Minibinder design against Chlorella TFB5

The binder covers an exposed edge of the target's β-sheet, the adjoining sheet face and parts of the helices alongside. The target is general transcription and DNA repair factor IIH subunit TFB5 from Chlorella, and the binder has 87 residues. All structures and binding effects described here come from computation, with nothing measured.

Target sequence: MVQATHGVLITGDVVLIEFIRSLNEEQPPKERFIIKDLGEKNLFIKDKKVEFVQKKVAEWQQSLRFEPKKDQQQQQQQ

Starting binder sequence: MNFLELFEFEGDIEEMMEENKDEFEEFMEELLKETGLSEGALLFMDWDDLNEVAEKIYEKNPKKYSKVFVIFLLYFHDLFEELKKKQ

Predicted starting complex, target first:
């Protein structure tokens, strides 16, 4: 029955949600986790996959900010 | 910029609406005020525009509205999908 619903709503900005959509499409059909796509900023996902998604989001966000050799340094010389 | 918020949901939508009836009615009253529309007229809004208004109401009291926000999205998404089939 589709009447009983179990999962977690993820709310986030459009870029974050697009990343998660792409992540879901990368999974084998058995491992896909989006139960319902609820719009640009909301996804309803399987609760067993929440930790996986959180980890992938954190890794993705870190990859956007970490550079092996920074030319962007914080300068607080005053 | 990248915001992630998580809300656990388990149950039948109709049961969850009944269990959270006071908060859901309060949420819906706020939604109707913000849009200036009747309940039926909400179904003619753009889905993402409706969600944006609903999110603003949820943000006024996230602890109170966390479950009903999820219930709202699940329930109205089904209604919007049914309307598309009638076109």
């Amino acid at each position: 029955m589709v009447q009983a619903t179990h999962g977690v709503l993820i709310t986030g900005d459009v870029v974050l949600i697009e990343f998660i959509r792409s992540l879901n499409e990368e999974q084998p059909p058995k491992e896909r986790f989006i139960i319902k796509d609820l719009g640009e900023k909301n996804l309803f996902i399987k609760d067993k996959k929440v930790e996986f998604v959180q980890k992938k989001v954190a890794e993705w966000q870190q990859s956007l900010r970490f550079e092996p050799k920074k030319d962007q340094q914080q300068q607080q010389q005053q | 910029m990248n915001f992630l918020e998580l809300f656990e949901f388990e149950g039948d939508i109709e049961e969850m609406m009944e269990e959270n009836k006071d908060e859901f009615e309060e949420f819906m009253e706020e939604l109707l005020k913000e849009t200036g529309l009747s309940e039926g007229a909400l179904l003619f809004m753009d889905w993402d525009d409706l969600n944006e208004v609903a999110e603003k109401i949820y943000e006024k009291n996230p602890k109170k509205y966390s479950k009903v926000f999820v219930i709202f999205l699940l329930y109205f998404h089904d209604l919007f999908e049914e309307l598309k089939k009638k076109q």

At the outset, the binder's first strand pairs through its backbone with the target strand running from T5 to T11. The binder's third and fourth helices lie against target L9 and the stretch from K36 to F44. Each step makes one or more swaps in the binder and is compared with the reference, the best design so far, which is initially the starting sequence.

Step 1. F7I/E55Q. Binder F7, in the first strand, packs against target L9 and pairs with its backbone, while E55, in the third helix, forms a salt bridge with target K41. The modelled interaction gets much stronger, and this design becomes the reference. I7 keeps the same contacts, and Q55 rests against K41 while hydrogen bonding to target T11 and N42. Elsewhere, binder F3 gains a backbone bond to target D13, N51 bonds to target N42 and Y58 meets target T11. Binder D48 loses its contacts with the similarly charged target E40. Isoleucine suits a strand and an amide can both donate and accept hydrogen bonds, so either swap could contribute.

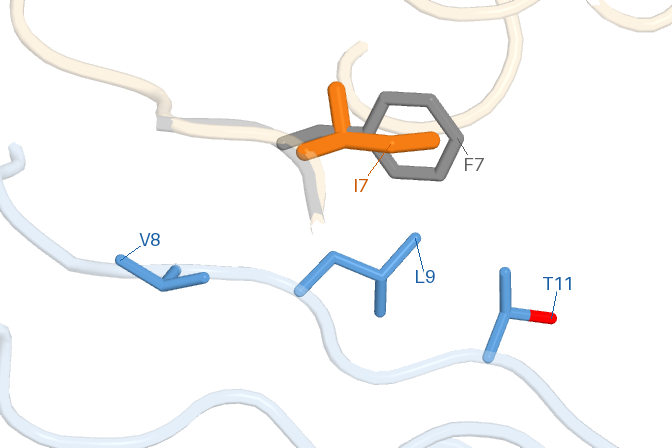
F7I beside target V8, L9 and T11, with the old side chain in gray, the new one in orange and target residues in blue. Only one of the repeated predictions is pictured each time, with dashes for its possible hydrogen bonds; the discussion ignores those that don't recur across predictions.

Step 2. E10D. Binder E10, in the first strand, lies against target H6. The swap is predicted to be tolerated, with no clear gain, so the reference stays. D10 keeps the contact and hydrogen bonds to H6, suggesting that a shorter acid reaches the histidine well enough.

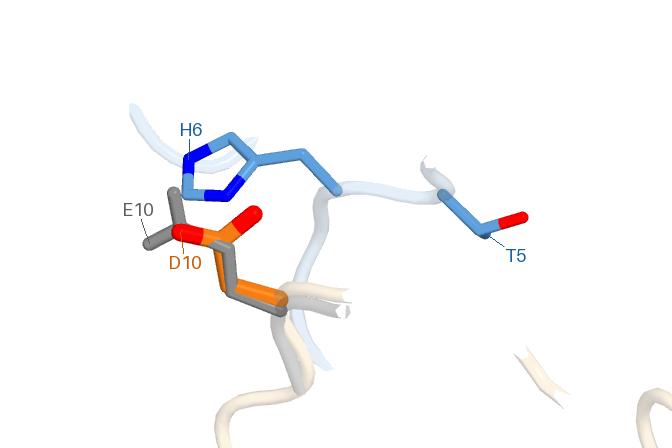
E10D with target T5 and H6.

Step 3. I7L/F69Y. Binder I7 sits on target L9, and F69, in the fourth helix, touches both L9 and N42. The predicted effect is strongly negative, and both swaps are dropped. L7 retains its contacts, while Y69 stays on L9 and hydrogen bonds to N42. However, binder Q55 loses its bond to target T11, L6 leaves target Q54, and F3 trades its backbone bond with target D13 for packing on L16, Q54 and V57. The added hydroxyl may disturb the polar network around N42, or leucine may seat the strand less well.

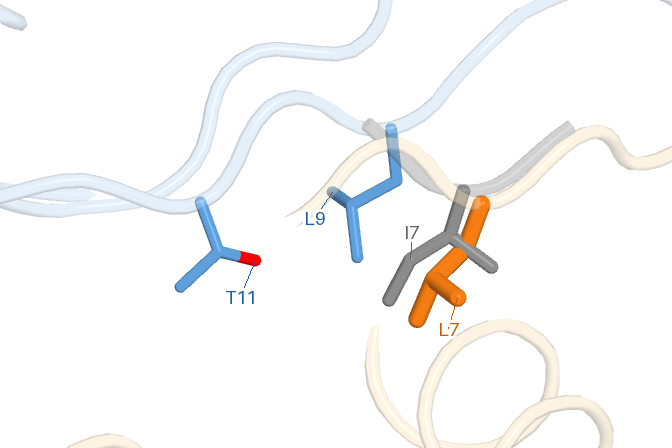
I7L with target L9 and T11.

Step 4. F9Y/L74K. Binder F9, in the first strand, packs against target T5 and F44 and pairs with the backbone of G7. L74, in the fourth helix, also touches F44. The pair is predicted to be severely damaging and is discarded. No reliable bound arrangement emerges, so there are no new contacts to examine. Placing a charged lysine against an aromatic surface is a plausible cause, although this step alone cannot separate the swaps.

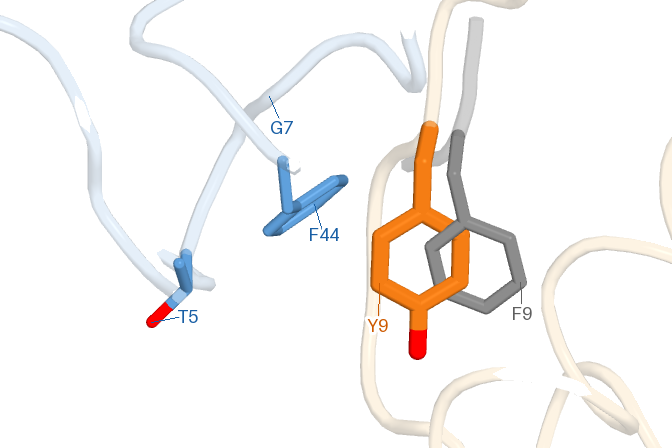
F9Y with target T5, G7 and F44.

Step 5. F9H/D12G. Binder F9 spans target T5 and F44, and D12, in the loop after the strand, hydrogen bonds to the backbone of target Q3. The modelled interaction gets weaker, so the reference is kept. H9 only grazes T5 and H6, and G12 makes no lasting contact. The strand also loses its backbone bonds to target G7, T11 and D13, and binder L4 slips off target L16. A smaller, more polar ring may anchor the strand poorly, and glycine's flexibility could add to the loosening.

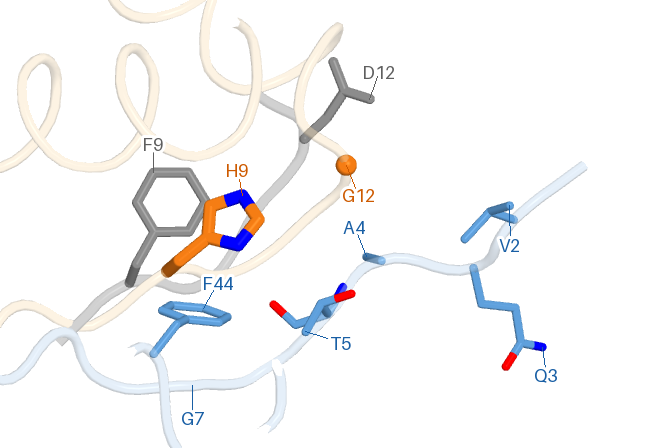
F9H/D12G with target V2, Q3, A4, T5, G7 and F44.

Step 6. D12S. This swap replaces only the loop aspartate that bonds to the backbone of target Q3. The predicted effect is neutral, and D12 stays. S12 merely brushes target residues V2 to T5, so the bond to Q3 appears dispensable.

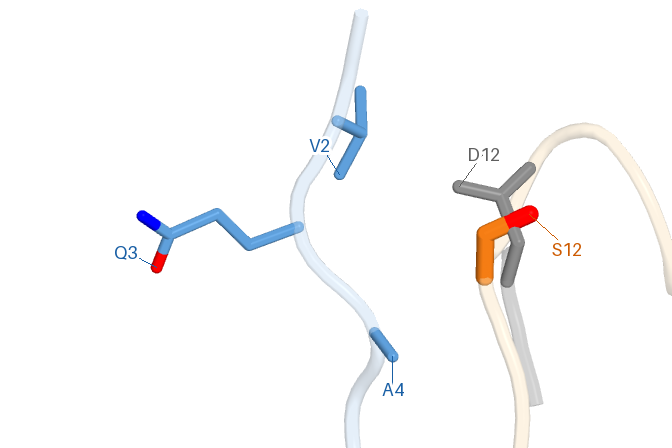
D12S with target V2, Q3 and A4.

Step 7. E5A/E8P. Both positions lie in the binder's first strand, where E5 pairs with the backbone of target T11 and E8 sits near the negatively charged target D47. The combination is predicted to be advantageous and becomes the reference. A5 preserves the backbone bond, which needs no particular side chain, and P8 lightly touches target G7 and V8. Relief of repulsion from D47 is a likely explanation, and proline may also stiffen the strand, but neither swap is tested alone.

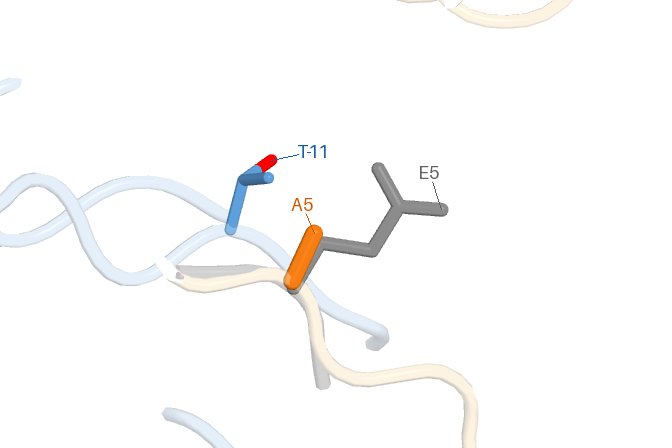
E5A with target T11.

Step 8. E52N. Binder E52, in the third helix, has no persistent contact with the target. The modelled interaction is essentially unchanged, and the swap is not kept. N52 just reaches target E40, probably too peripheral a contact for the loss of charge to matter.

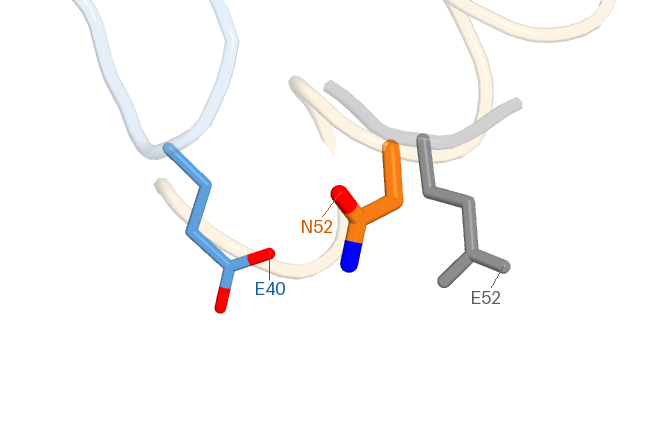
E52N with target E40.

Step 9. L6F. Binder L6, in the first strand, packs against target V8, I10 and Q54. The modelled interaction gets stronger, making this the new reference. F6 keeps those partners and also reaches V50 and V53 on the target helix. Nearby, binder F3 settles against target T11 and G12 and adds hydrogen bonding to D13. The larger ring probably fills the hydrophobic groove between sheet and helix more completely than leucine does.

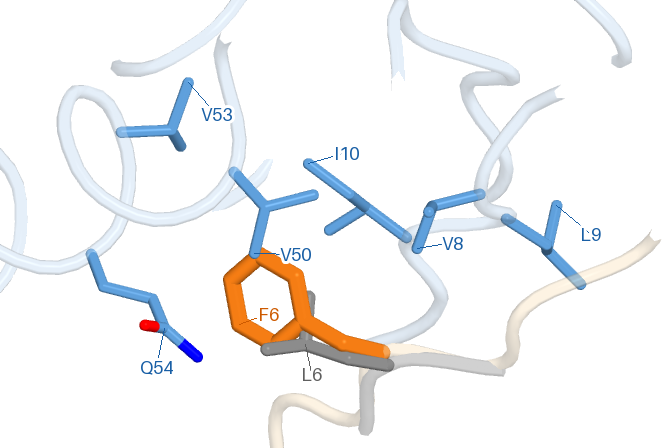
L6F with target V8, L9, I10, V50, V53 and Q54.

Step 10. F9Y/E52N. Binder F9 contacts target T5, G7 and F44, whereas E52 has no regular partner. Together the swaps are predicted to be tolerated without benefit, and neither is carried forward. Y9 reproduces the packing and backbone bond of phenylalanine, and N52 again skims target E40. There appears to be room for a hydroxyl on this ring.

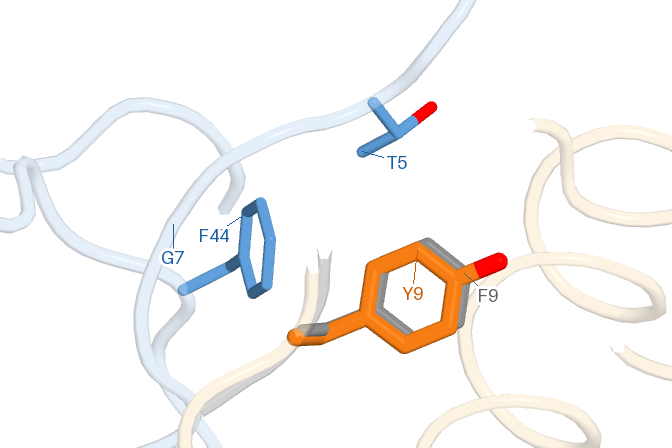
F9Y with target T5, G7 and F44.

Step 11. E52N/Y65F. Neither binder E52 nor Y65, in the fourth helix, contacts the target consistently. The predicted effect is negligible, leaving the reference in place. N52 makes glancing contact with target E40 and F65 remains clear of the target, which likely explains why removing the hydroxyl matters so little.

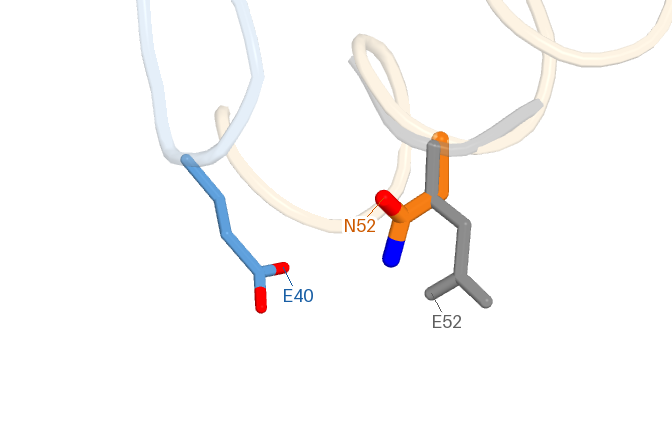
E52N with target E40.

Step 12. D48N. Binder D48, in the third helix, initially touched target E40 but has no stable contact in the current reference. The modelled interaction holds about level, and D48 is retained. N48 finds no partner either, so there is probably little repulsion left for a neutral amide to relieve.

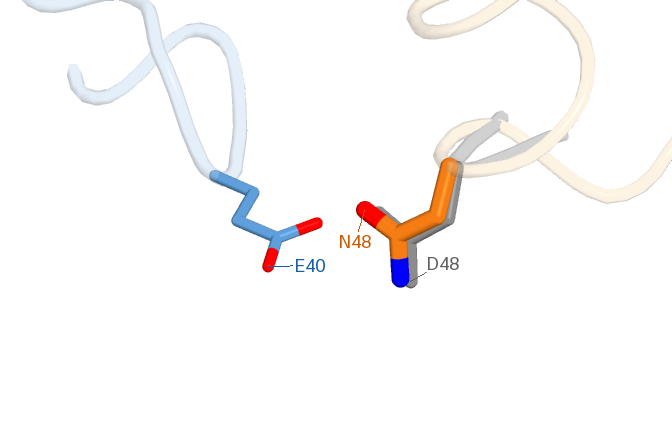
D48N with target E40.

Step 13. L4N/F6Q. In the binder's first strand, L4 packs against target I10, L16, I20 and V57, and F6 against V8, I10, V50, V53 and Q54. The modelled interaction gets far weaker, and the swaps are rejected. N4 has only faint contact with target T11, G12 and L16. Q6 stays on I10 and hydrogen bonds to Q54 but gives up the valines, and binder F3 loses its packing on T11 and G12 along with some bonding to D13. Polar amides seem a poor substitute for hydrophobic bulk in this groove, though the share of each swap is unknown.

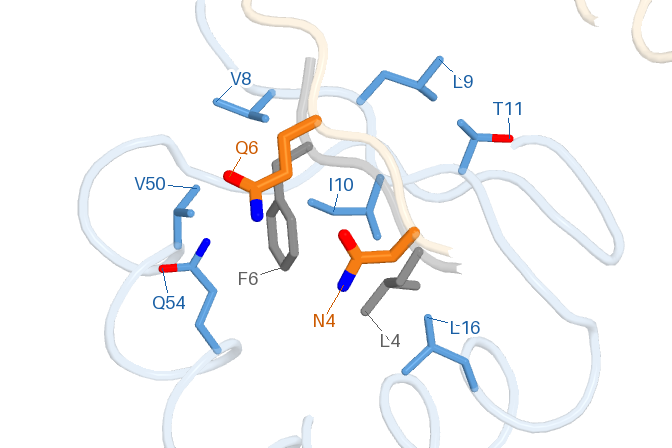
L4N/F6Q with target V8, L9, I10, T11, L16, V50 and Q54.

Step 14. F9Y/E10S. Binder F9 lies on target T5 and F44, and in this reference E10 both touches and hydrogen bonds to target H6. The pair is predicted to be tolerated but no better, so the reference stands. Y9 and S10 preserve these contacts, and binder D12 comes to rest on target V2. Target H6 apparently accepts a small neutral partner as readily as an acid.

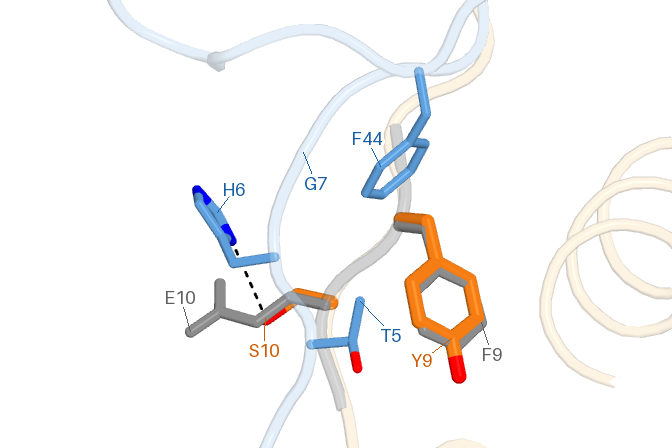
F9Y/E10S with target T5, H6, G7 and F44.

Step 15. F9Y. Here the only change is to the binder ring that packs on target T5 and F44. The predicted effect is close to nil, and F9 stays. Y9 keeps the same packing and the backbone bond to target G7. This points to L74K as the likelier cause of the loss in step 4, although that step used an earlier reference.

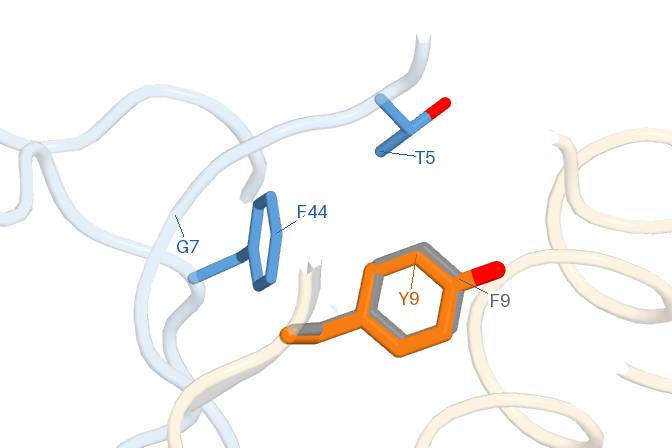
F9Y with target T5, G7 and F44.

Step 16. V70K/H77R. In the binder's fourth helix, V70 packs on target L9, while H77 lies against target L38 and hydrogen bonds to the backbone of D37. The swaps are predicted to be highly damaging and are not adopted. The bound arrangement is too uncertain to assign contacts. Lysine may bury a charge against L9, and arginine may fit poorly beside L38 or be repelled by target K36, but these possibilities remain unresolved.

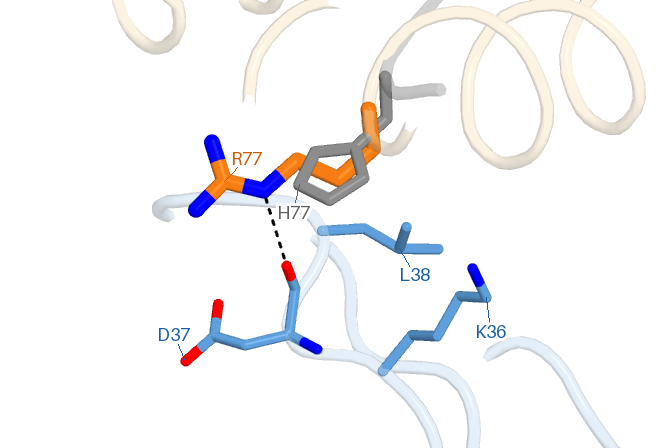
H77R with target K36, D37 and L38.

The best design overall comes from step 9 and carries E5A/L6F/F7I/E8P/E55Q. Its predicted binding is much stronger than that of the starting design, and its interface is modelled with confidence.

Final binder sequence: MNFLAFIPFEGDIEEMMEENKDEFEEFMEELLKETGLSEGALLFMDWDDLNEVAQKIYEKNPKKYSKVFVIFLLYFHDLFEELKKKQ

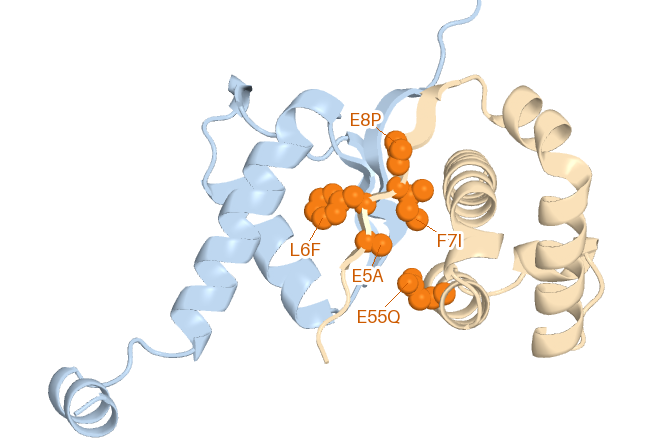
The whole final complex, with the target in pale blue, the binder in pale orange and side chains that differ from the start as orange spheres.

The predictions favor a binder that extends the target's sheet, pairing its backbone with target T5, G7, L9, T11 and D13. That strand needs hydrophobic side chains at binder positions 4 and 6 for the groove lined by target V8, I10, L16, I20, V50, V53 and V57, with phenylalanine preferred over leucine at 6. Position 9 takes phenylalanine or tyrosine against target T5 and F44. The best design also has isoleucine at 7 and no acid at 5 or 8, the latter lying near target D47.

On the sheet face, the models favor keeping binder F69, V70, L73 and L74 nonpolar over target L9, L38 and F44. Around them, binder N51 and Q55 supply amides to target N42, W47 and H77 bond to the backbone of target L38 and D37, and D78 pairs with target K36, though none of these polar contacts is tested alone. Binder positions 10, 12, 48, 52 and 65 accept modest changes with little predicted effect. The combinations to avoid are those that put polar side chains in the groove, bring positive charge into the fourth helix's contact face, or loosen the strand pairing, as I7L/F69Y and F9H/D12G do in the models.